# Mutating a helical minibinder against a DUF2520 domain

The starting design was an 87-residue minibinder with three helices, laid against a DUF2520 domain-containing protein from Flavobacteriales.

Target sequence: MHLAAIISNNFTNFLFSLSKELTDSKNLDFNILKPLIKETVNKIHKLDPINAQTGPARRNDKNIMKMHLEMLDDKNTISLYKTISDMIKDKYGN

Starting design: QPLTDEQVEFIKLIALEYVEELVYRLADDDDDDDDALLEALGKGLEFIGKYIPDPEALERMSEELLEYFVEVVEDRRRRRRRRRRRR

Predicted starting complex, target first:
Amino acid sequence: MHLAAIISNNFTNFLFSLSKELTDSKNLDFNILKPLIKETVNKIHKLDPINAQTGPARRNDKNIMKMHLEMLDDKNTISLYKTISDMIKDKYGN
Amino acid sequence: QPLTDEQVEFIKLIALEYVEELVYRLADDDDDDDDALLEALGKGLEFIGKYIPDPEALERMSEELLEYFVEVVEDRRRRRRRRRRRR
């Protein structure tokens, strides 16, 4: 079960640092994301994670996902976005 | 320093996501959960008031947030009515 901890904690923290790069690129303080991050974590105390998924891949919003990909410059971040979005779409039948 | 239009839009998108996440955490399927929905709206409005200093931008974003909140509440009510009619 060490892999579950790596994903839930270590990989999640890496995603926070990617989010910080995005707010930095807009000259906005990362602190603006902290209320959203708090709610993202808090909801799983009441909900099974499968029942708590949000976002454009969950909603099958192809236009928004295309817009997001066009806003990204880093090749590795683009690949990550596509991979996670595809996994979410597959899980929810989109 | 004043925020650019791009920064204001970014803050708006964060605020909309934040309100959606609050609704997931605070509101149950219980029909009497209006206090939780009002709390989610209040926290969303507090969020944009903290980060948007320009009064005109703040007014526009408050209106957009309220419109989004109304849509979320109305969709929840429609899903409740559909469940009741199927019985």

Nothing here was measured at the bench: all structures and binding outcomes were computed predictions.

Helix 1 of the binder made most of the contacts. Near its beginning, Glu6 and Gln7 met the target's Lys26 and Asn27. The binder's Phe10, Ile11 and Ile14 then covered a largely nonpolar stretch including target Leu28, Ile32 and Leu33. Farther along, the binder's Tyr18 rested against target Pro35 and Glu39, its Glu21 and Arg25 formed salt bridges with target Lys43 and Glu39 respectively, and its Tyr24 reached target Leu47, Ala52 and Thr54. Helix 2 added Phe47 and Tyr51 around the target's Ile32.

Each mutant was made from, and compared with, the best design up to that point, called the current lead. At first this was the starting design.

## E6D

Predicted affinity following E6D turned out essentially unchanged. The binder's Glu6 had lain against target Lys26 and formed a salt bridge with it. Aspartate kept the charge but, being a methylene shorter, only grazed the lysine, and the binder's Gln7 also lost its hydrogen bond to the backbone of target Asn27. The salt bridge apparently contributed little. The mutation was not kept.

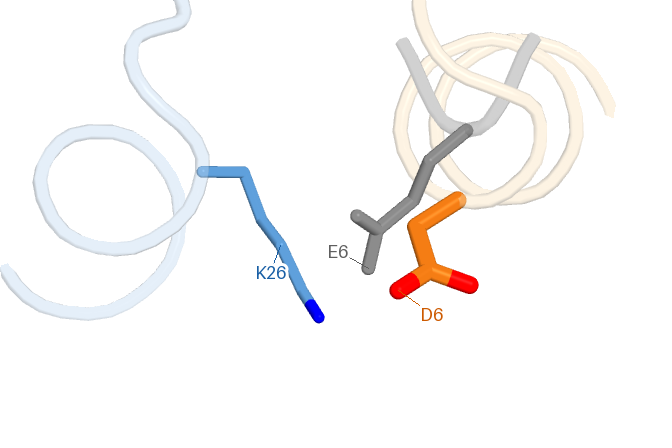
E6D beside target Lys26, with the old side chain in gray, the new one in orange and the target in blue. Each close-up shows one of several predicted models, with close polar atoms joined by dashes; the text counts only contacts that most of the models share.

## E21Y and R25L

Modeling suggested that, with E21Y and R25L together, the binder lost a great deal of affinity. These helix 1 positions had supplied the salt bridges to target Lys43 and Glu39, and Glu21 had also hydrogen-bonded to target Thr54. The mutant could not be placed reliably on the target, so its contacts were unknown. Stripping both charges from opposite a charged surface was a plausible cause, although the blame could not be divided between the mutations. Both were discarded.

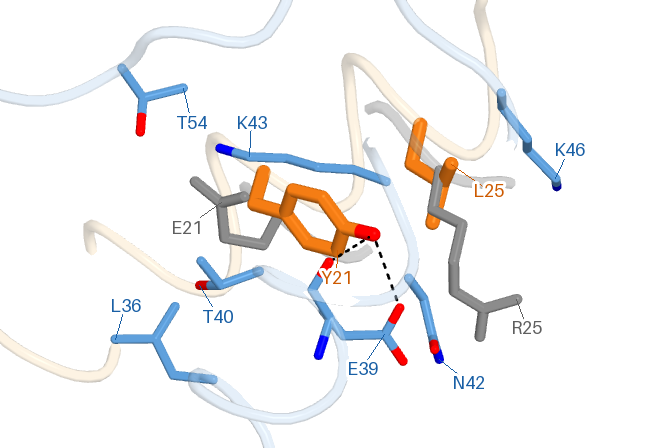
E21Y and R25L, with target residues including Glu39, Lys43 and Thr54.

## Y18E

Y18E likely made the design a much looser binder than the current lead. The binder's Tyr18 had spread its ring over target Pro35 and Glu39, and with glutamate there no dependable binding pose emerged. The mutation probably both removed a broad packing surface and brought a negative charge up to the target's Glu39. Tyrosine stayed.

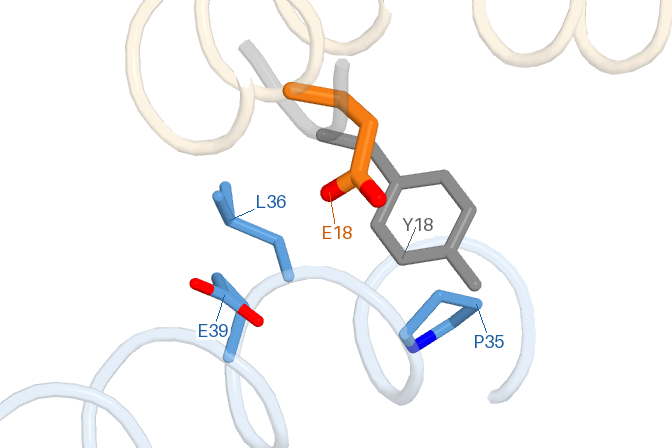
Y18E near target Pro35, Leu36 and Glu39.

## Y18A and Y24L

The pair Y18A and Y24L left predicted affinity below that of the current lead. In the binder, Ala18 gave up the contacts with target Pro35 and Glu39 and merely brushed target Leu36. Leu24 still reached target Leu47 and Ala52, but no longer Thr54. The binder's Phe47 also lost target Pro35, while its Glu21 picked up target Glu39.

Lost aromatic surface was a reasonable explanation, though neither mutation was tested alone. This mutant suffered less than Y18E, which suggested that an acid at position 18 was more harmful than a missing ring. Neither mutation was retained.

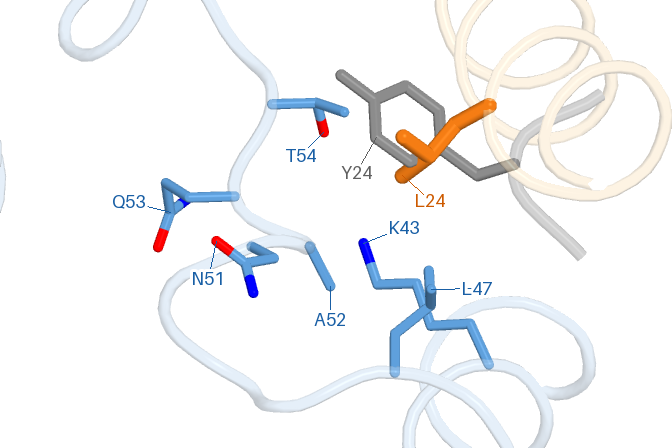
Y24L among target residues including Leu47, Ala52 and Thr54.

## Q7H

Within the binder, Q7H decreased the computed affinity for the target. Gln7 had hydrogen-bonded to the backbone of target Lys26 and Asn27 while leaning on target Leu28. Histidine preserved the Lys26 bond and the Leu28 contact but missed Asn27, and a new salt bridge from binder Glu17 to target Arg59 did not compensate. A rigid ring may have suited this backbone less well than a flexible amide. The missing bond was unlikely to be the whole story, since E6D had lost it without penalty. Gln7 remained.

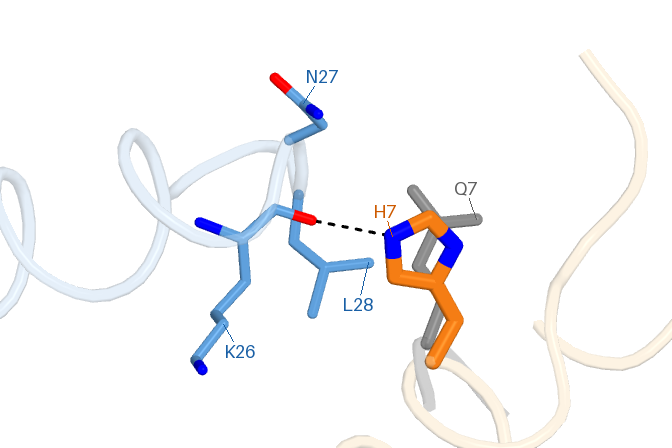
Q7H next to target Lys26, Asn27 and Leu28.

## E6S

The E6S mutant was predicted to bind about as tightly as the current lead. Serine traded the salt bridge and packing against target Lys26 for a hydrogen bond to the same residue. Elsewhere, the binder's Glu20 gained a hydrogen bond to the backbone of target Gly55. Together with E6D, this implied that position 6 needed neither the length nor the charge of glutamate. The lead did not change.

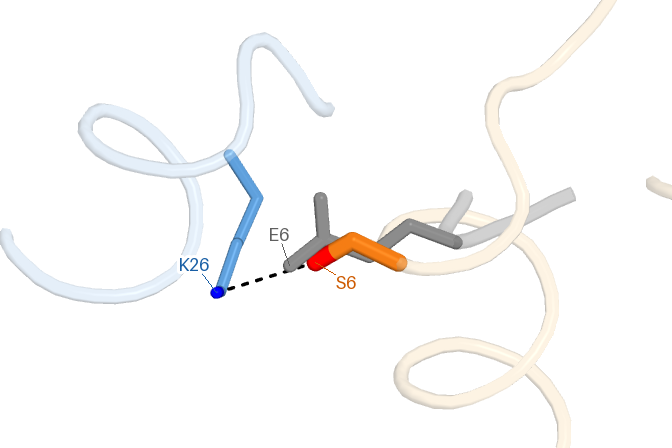
E6S beside target Lys26.

## E21W

Modeled affinity following E21W came out far lower. The binder's Glu21 had sat among target Leu36, Lys43 and Thr54, pairing with the lysine and hydrogen-bonding to the threonine. The tryptophan mutant yielded no trustworthy pose. A bulky, uncharged indole could not replace the salt bridge and may have been too large for the space. This showed that an aromatic at position 21 could be damaging even with the binder's Arg25 intact. It was dropped.

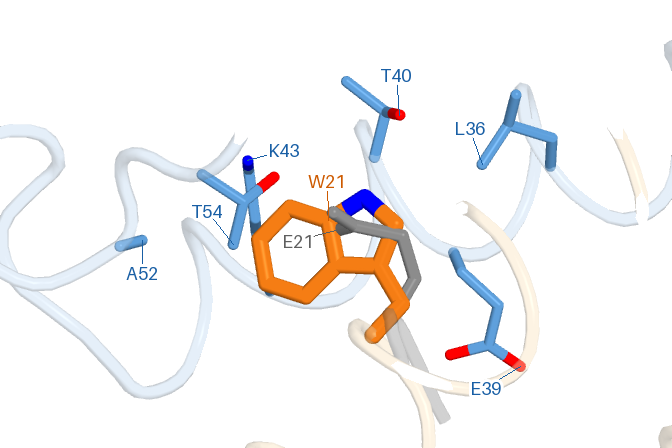
E21W surrounded by target residues including Leu36, Lys43 and Thr54.

## F10M

With F10M, the calculations suggested that the binder retained its affinity. Phe10, in helix 1, had touched target Thr23 and Leu28, and methionine kept these while also reaching target Leu22 and Lys26. The binder's Glu20 bonded to the backbone of target Gly55, and its Arg79 met target Arg58. The extra contacts brought no clear benefit, and the site seemed content with either large hydrophobic side chain. Phenylalanine was left in place.

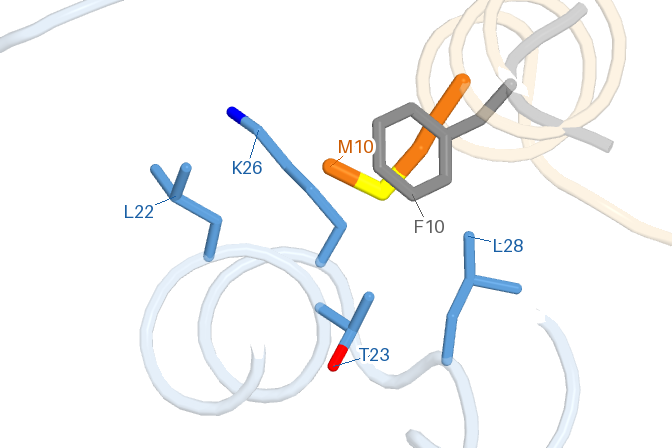
F10M against target Leu22, Thr23, Lys26 and Leu28.

## E21K

E21K likely made the mutant a looser binder than the current lead. The binder's Lys21 still hydrogen-bonded to target Thr54 and lay along target Leu36 and Lys43, now touching Thr40 too. However, the salt bridge with Lys43 had become a close approach of like charges. The binder's Tyr18 gained target Leu36, and its Gln7 lost the bond to target Asn27. Charge reversal probably explained the decline, while lysine's slim, flexible chain may have explained why it fared better than tryptophan. Glu21 was kept.

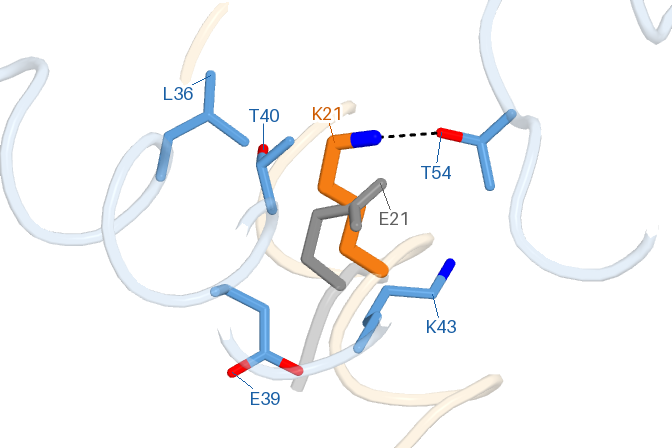
E21K with target Leu36, Glu39, Thr40, Lys43 and Thr54.

## R79Y

With R79Y, predicted affinity improved over the current lead. Arg79, in the arginine-rich end of the binder's helix 3, had made no persistent contact with the target. Tyrosine settled against target Asn51 and hydrogen-bonded to the backbone of target Ile50, and the binder's Asp75 gained a salt bridge with target Arg58. The ring seemed to give helix 3 a foothold, and removing a positive charge near Arg58 may also have helped. This mutant became the current lead.

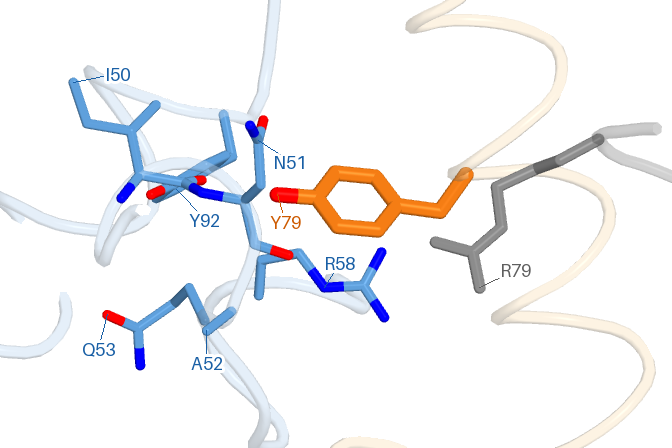
R79Y near target Ile50, Asn51 and Arg58, with the old binder superposed on the new pose.

## E20I

Introducing E20I into the new lead decreased its modeled affinity. In that lead, the binder's Glu20 touched target Thr54 and formed a salt bridge with target Arg59. Isoleucine kept only the Thr54 contact. The bridge from binder Asp75 to target Arg58 also disappeared, as did contacts of binder Phe10 and Leu13 with target Leu22 and Met67 respectively. An acid appeared to suit this arginine-bearing part of the target better than a branched hydrocarbon. The mutation was set aside.

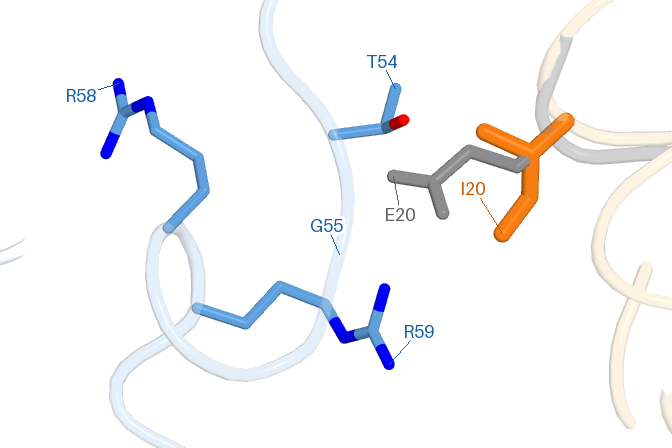
E20I near target Thr54, Gly55, Arg58 and Arg59.

## Q7K

The Q7K mutant was computed to bind more loosely than the current lead. The binder's Lys7 touched target Asn27 and Leu28 and held the hydrogen bond to the Asn27 backbone, but lost the one to target Lys26. Binder Glu20 gained a bond to the backbone of target Gly55. Histidine and lysine had thus each kept a different part of glutamine's grip, suggesting that the amide fitted this backbone best. Gln7 stayed.

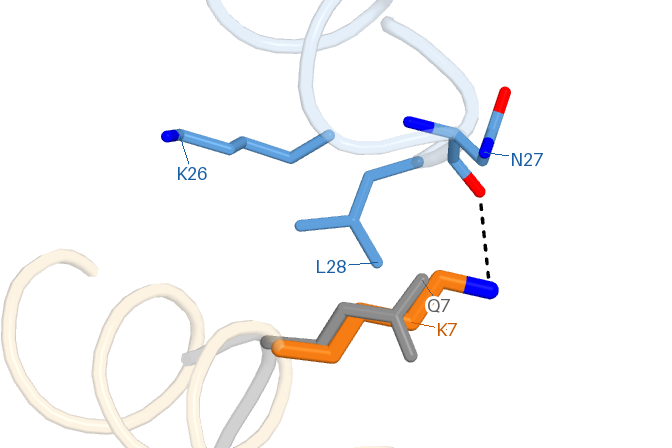
Q7K next to target Lys26, Asn27 and Leu28.

## R76Y

Predicted affinity following R76Y turned out higher. Neither arginine nor tyrosine at this helix 3 position made a lasting contact with the target, so direct contacts did not explain the result. The gains lay elsewhere: binder Glu21 against target Thr54, binder Asp28 against target Leu47, and a hydrogen bond from binder Arg83 to the backbone of target Asn51. Thinning the crowded positive charge may have helped helix 3 settle, but that was conjecture. R76Y joined R79Y in the current lead.

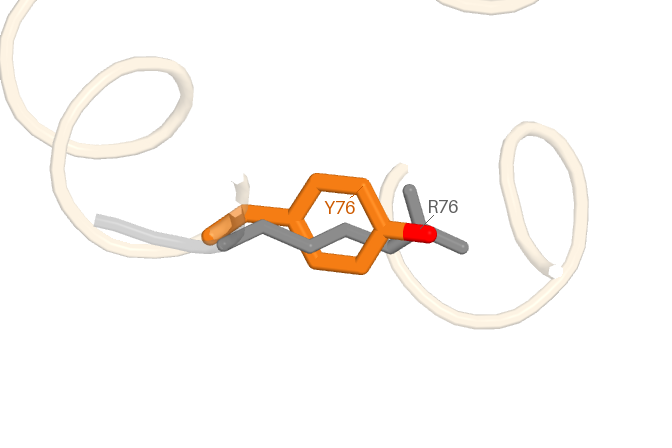
R76Y, with no target residue near enough to be drawn.

## R25K

Modeling suggested that R25K cost the binder much of its affinity. The binder's Arg25 had lain across target Glu39, Asn42 and Lys43, forming a salt bridge with Glu39 and a backbone hydrogen bond with target Lys46. Lysine held on only to Glu39, salt bridge included. The binder's Tyr24 lost target Leu47 and Ala52, and its Arg83 lost the bond to target Asn51, although its Glu20 gained one to target Gly55.

Positive charge alone was evidently insufficient. Arginine's reach and broad guanidinium group probably held this end of helix 1 in position. The mutation was rejected.

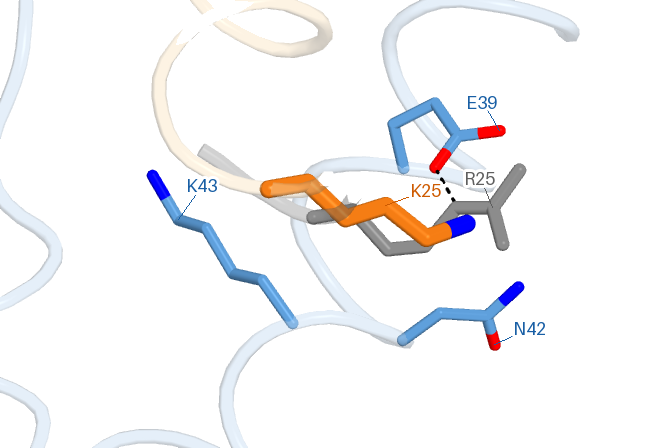
R25K opposite target Glu39, Asn42 and Lys43.

## R82Y

R82Y likely left the binder neither tighter nor looser than the current lead. Arg82, in helix 3, had come close to the like-charged target Arg58. Tyrosine removed that encounter but found no stable contact of its own. The repulsion was presumably mild, and swapping arginine for tyrosine was not a general recipe for this helix. Arg82 remained.

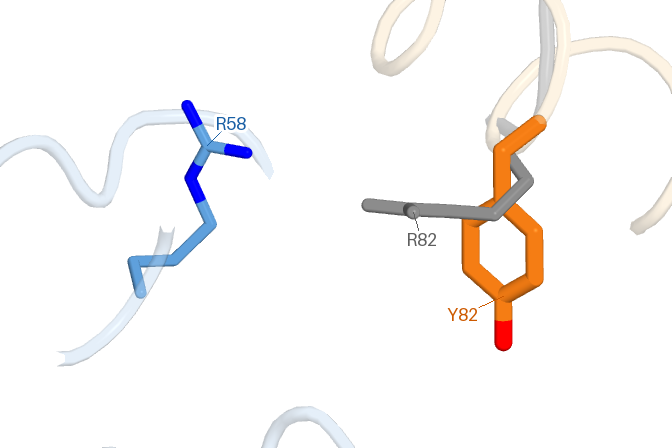
R82Y near target Arg58.

## D28S and Y79F

Together, D28S and Y79F raised predicted affinity above that of the current lead. Asp28, in a binder loop, had touched target Leu47, whereas serine made no consistent contact. The binder's Tyr79 had by then been hydrogen-bonding to the backbone of target Ile50 and Asn51 and resting against Asn51 and Arg58. Phenylalanine gave up those bonds, kept the packing and added target Tyr92. Also lost were the contacts of binder Leu13 with target Met67 and binder Glu21 with target Thr54, though Glu21 kept its hydrogen bond there, and the bond from binder Arg83 to target Asn51.

The hydroxyl at position 79 therefore looked dispensable. Better ring packing or the removal of an acid from beside a leucine could each have helped, but the two effects could not be separated. Both mutations were kept.

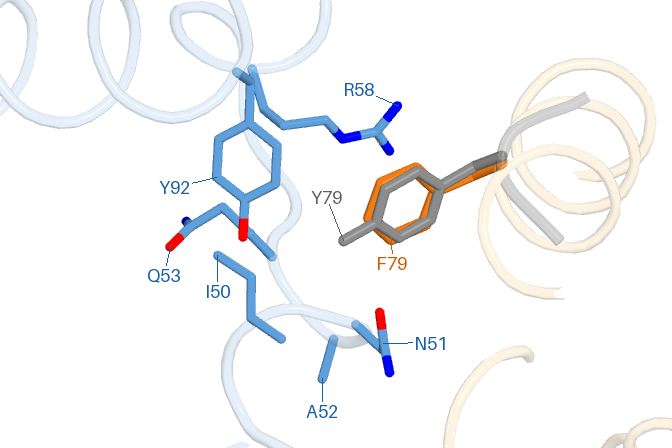
Y79F among target residues including Asn51, Arg58 and Tyr92.

## The final design and what the predictions favored

That last mutant was the best overall, differing from the start by D28S, R76Y and R79F. It was predicted to bind far better than the starting design, with a confidently modeled interface.

Final design: QPLTDEQVEFIKLIALEYVEELVYRLASDDDDDDDALLEALGKGLEFIGKYIPDPEALERMSEELLEYFVEVVEDYRRFRRRRRRRR

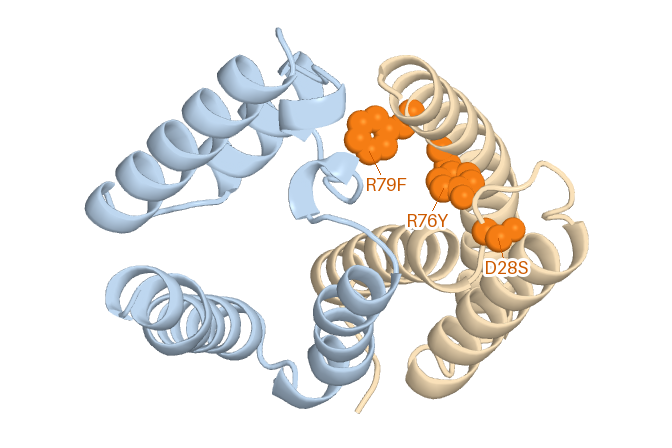
The whole final complex, with the target in pale blue, the binder in pale orange and the side chains that differ from the start as orange spheres.

The predictions favored keeping the core of the binder's helix 1: Glu21 opposite target Lys43 and Thr54, arginine specifically at position 25 opposite target Glu39, and Tyr18 over target Pro35. They also preferred Gln7 against the target's Lys26 and Asn27 backbone, an acid at position 20 near target Arg59 and, less certainly, Tyr24. Binder positions 6, 10 and 82 tolerated the replacements tried. The binder's Ile11, Ile14, Phe47 and Tyr51 covered the nonpolar patch around target Ile32 but were never varied.

The predicted gains came from outside helix 1: an aromatic ring at binder position 79 beside target Asn51 and Arg58, tyrosine at 76 for reasons the contacts left open, and possibly serine at 28. The changes to avoid, by these predictions, were bulk or positive charge at binder position 21, an acid at 18, isoleucine at 20, histidine or lysine at 7, and even the seemingly conservative lysine at 25.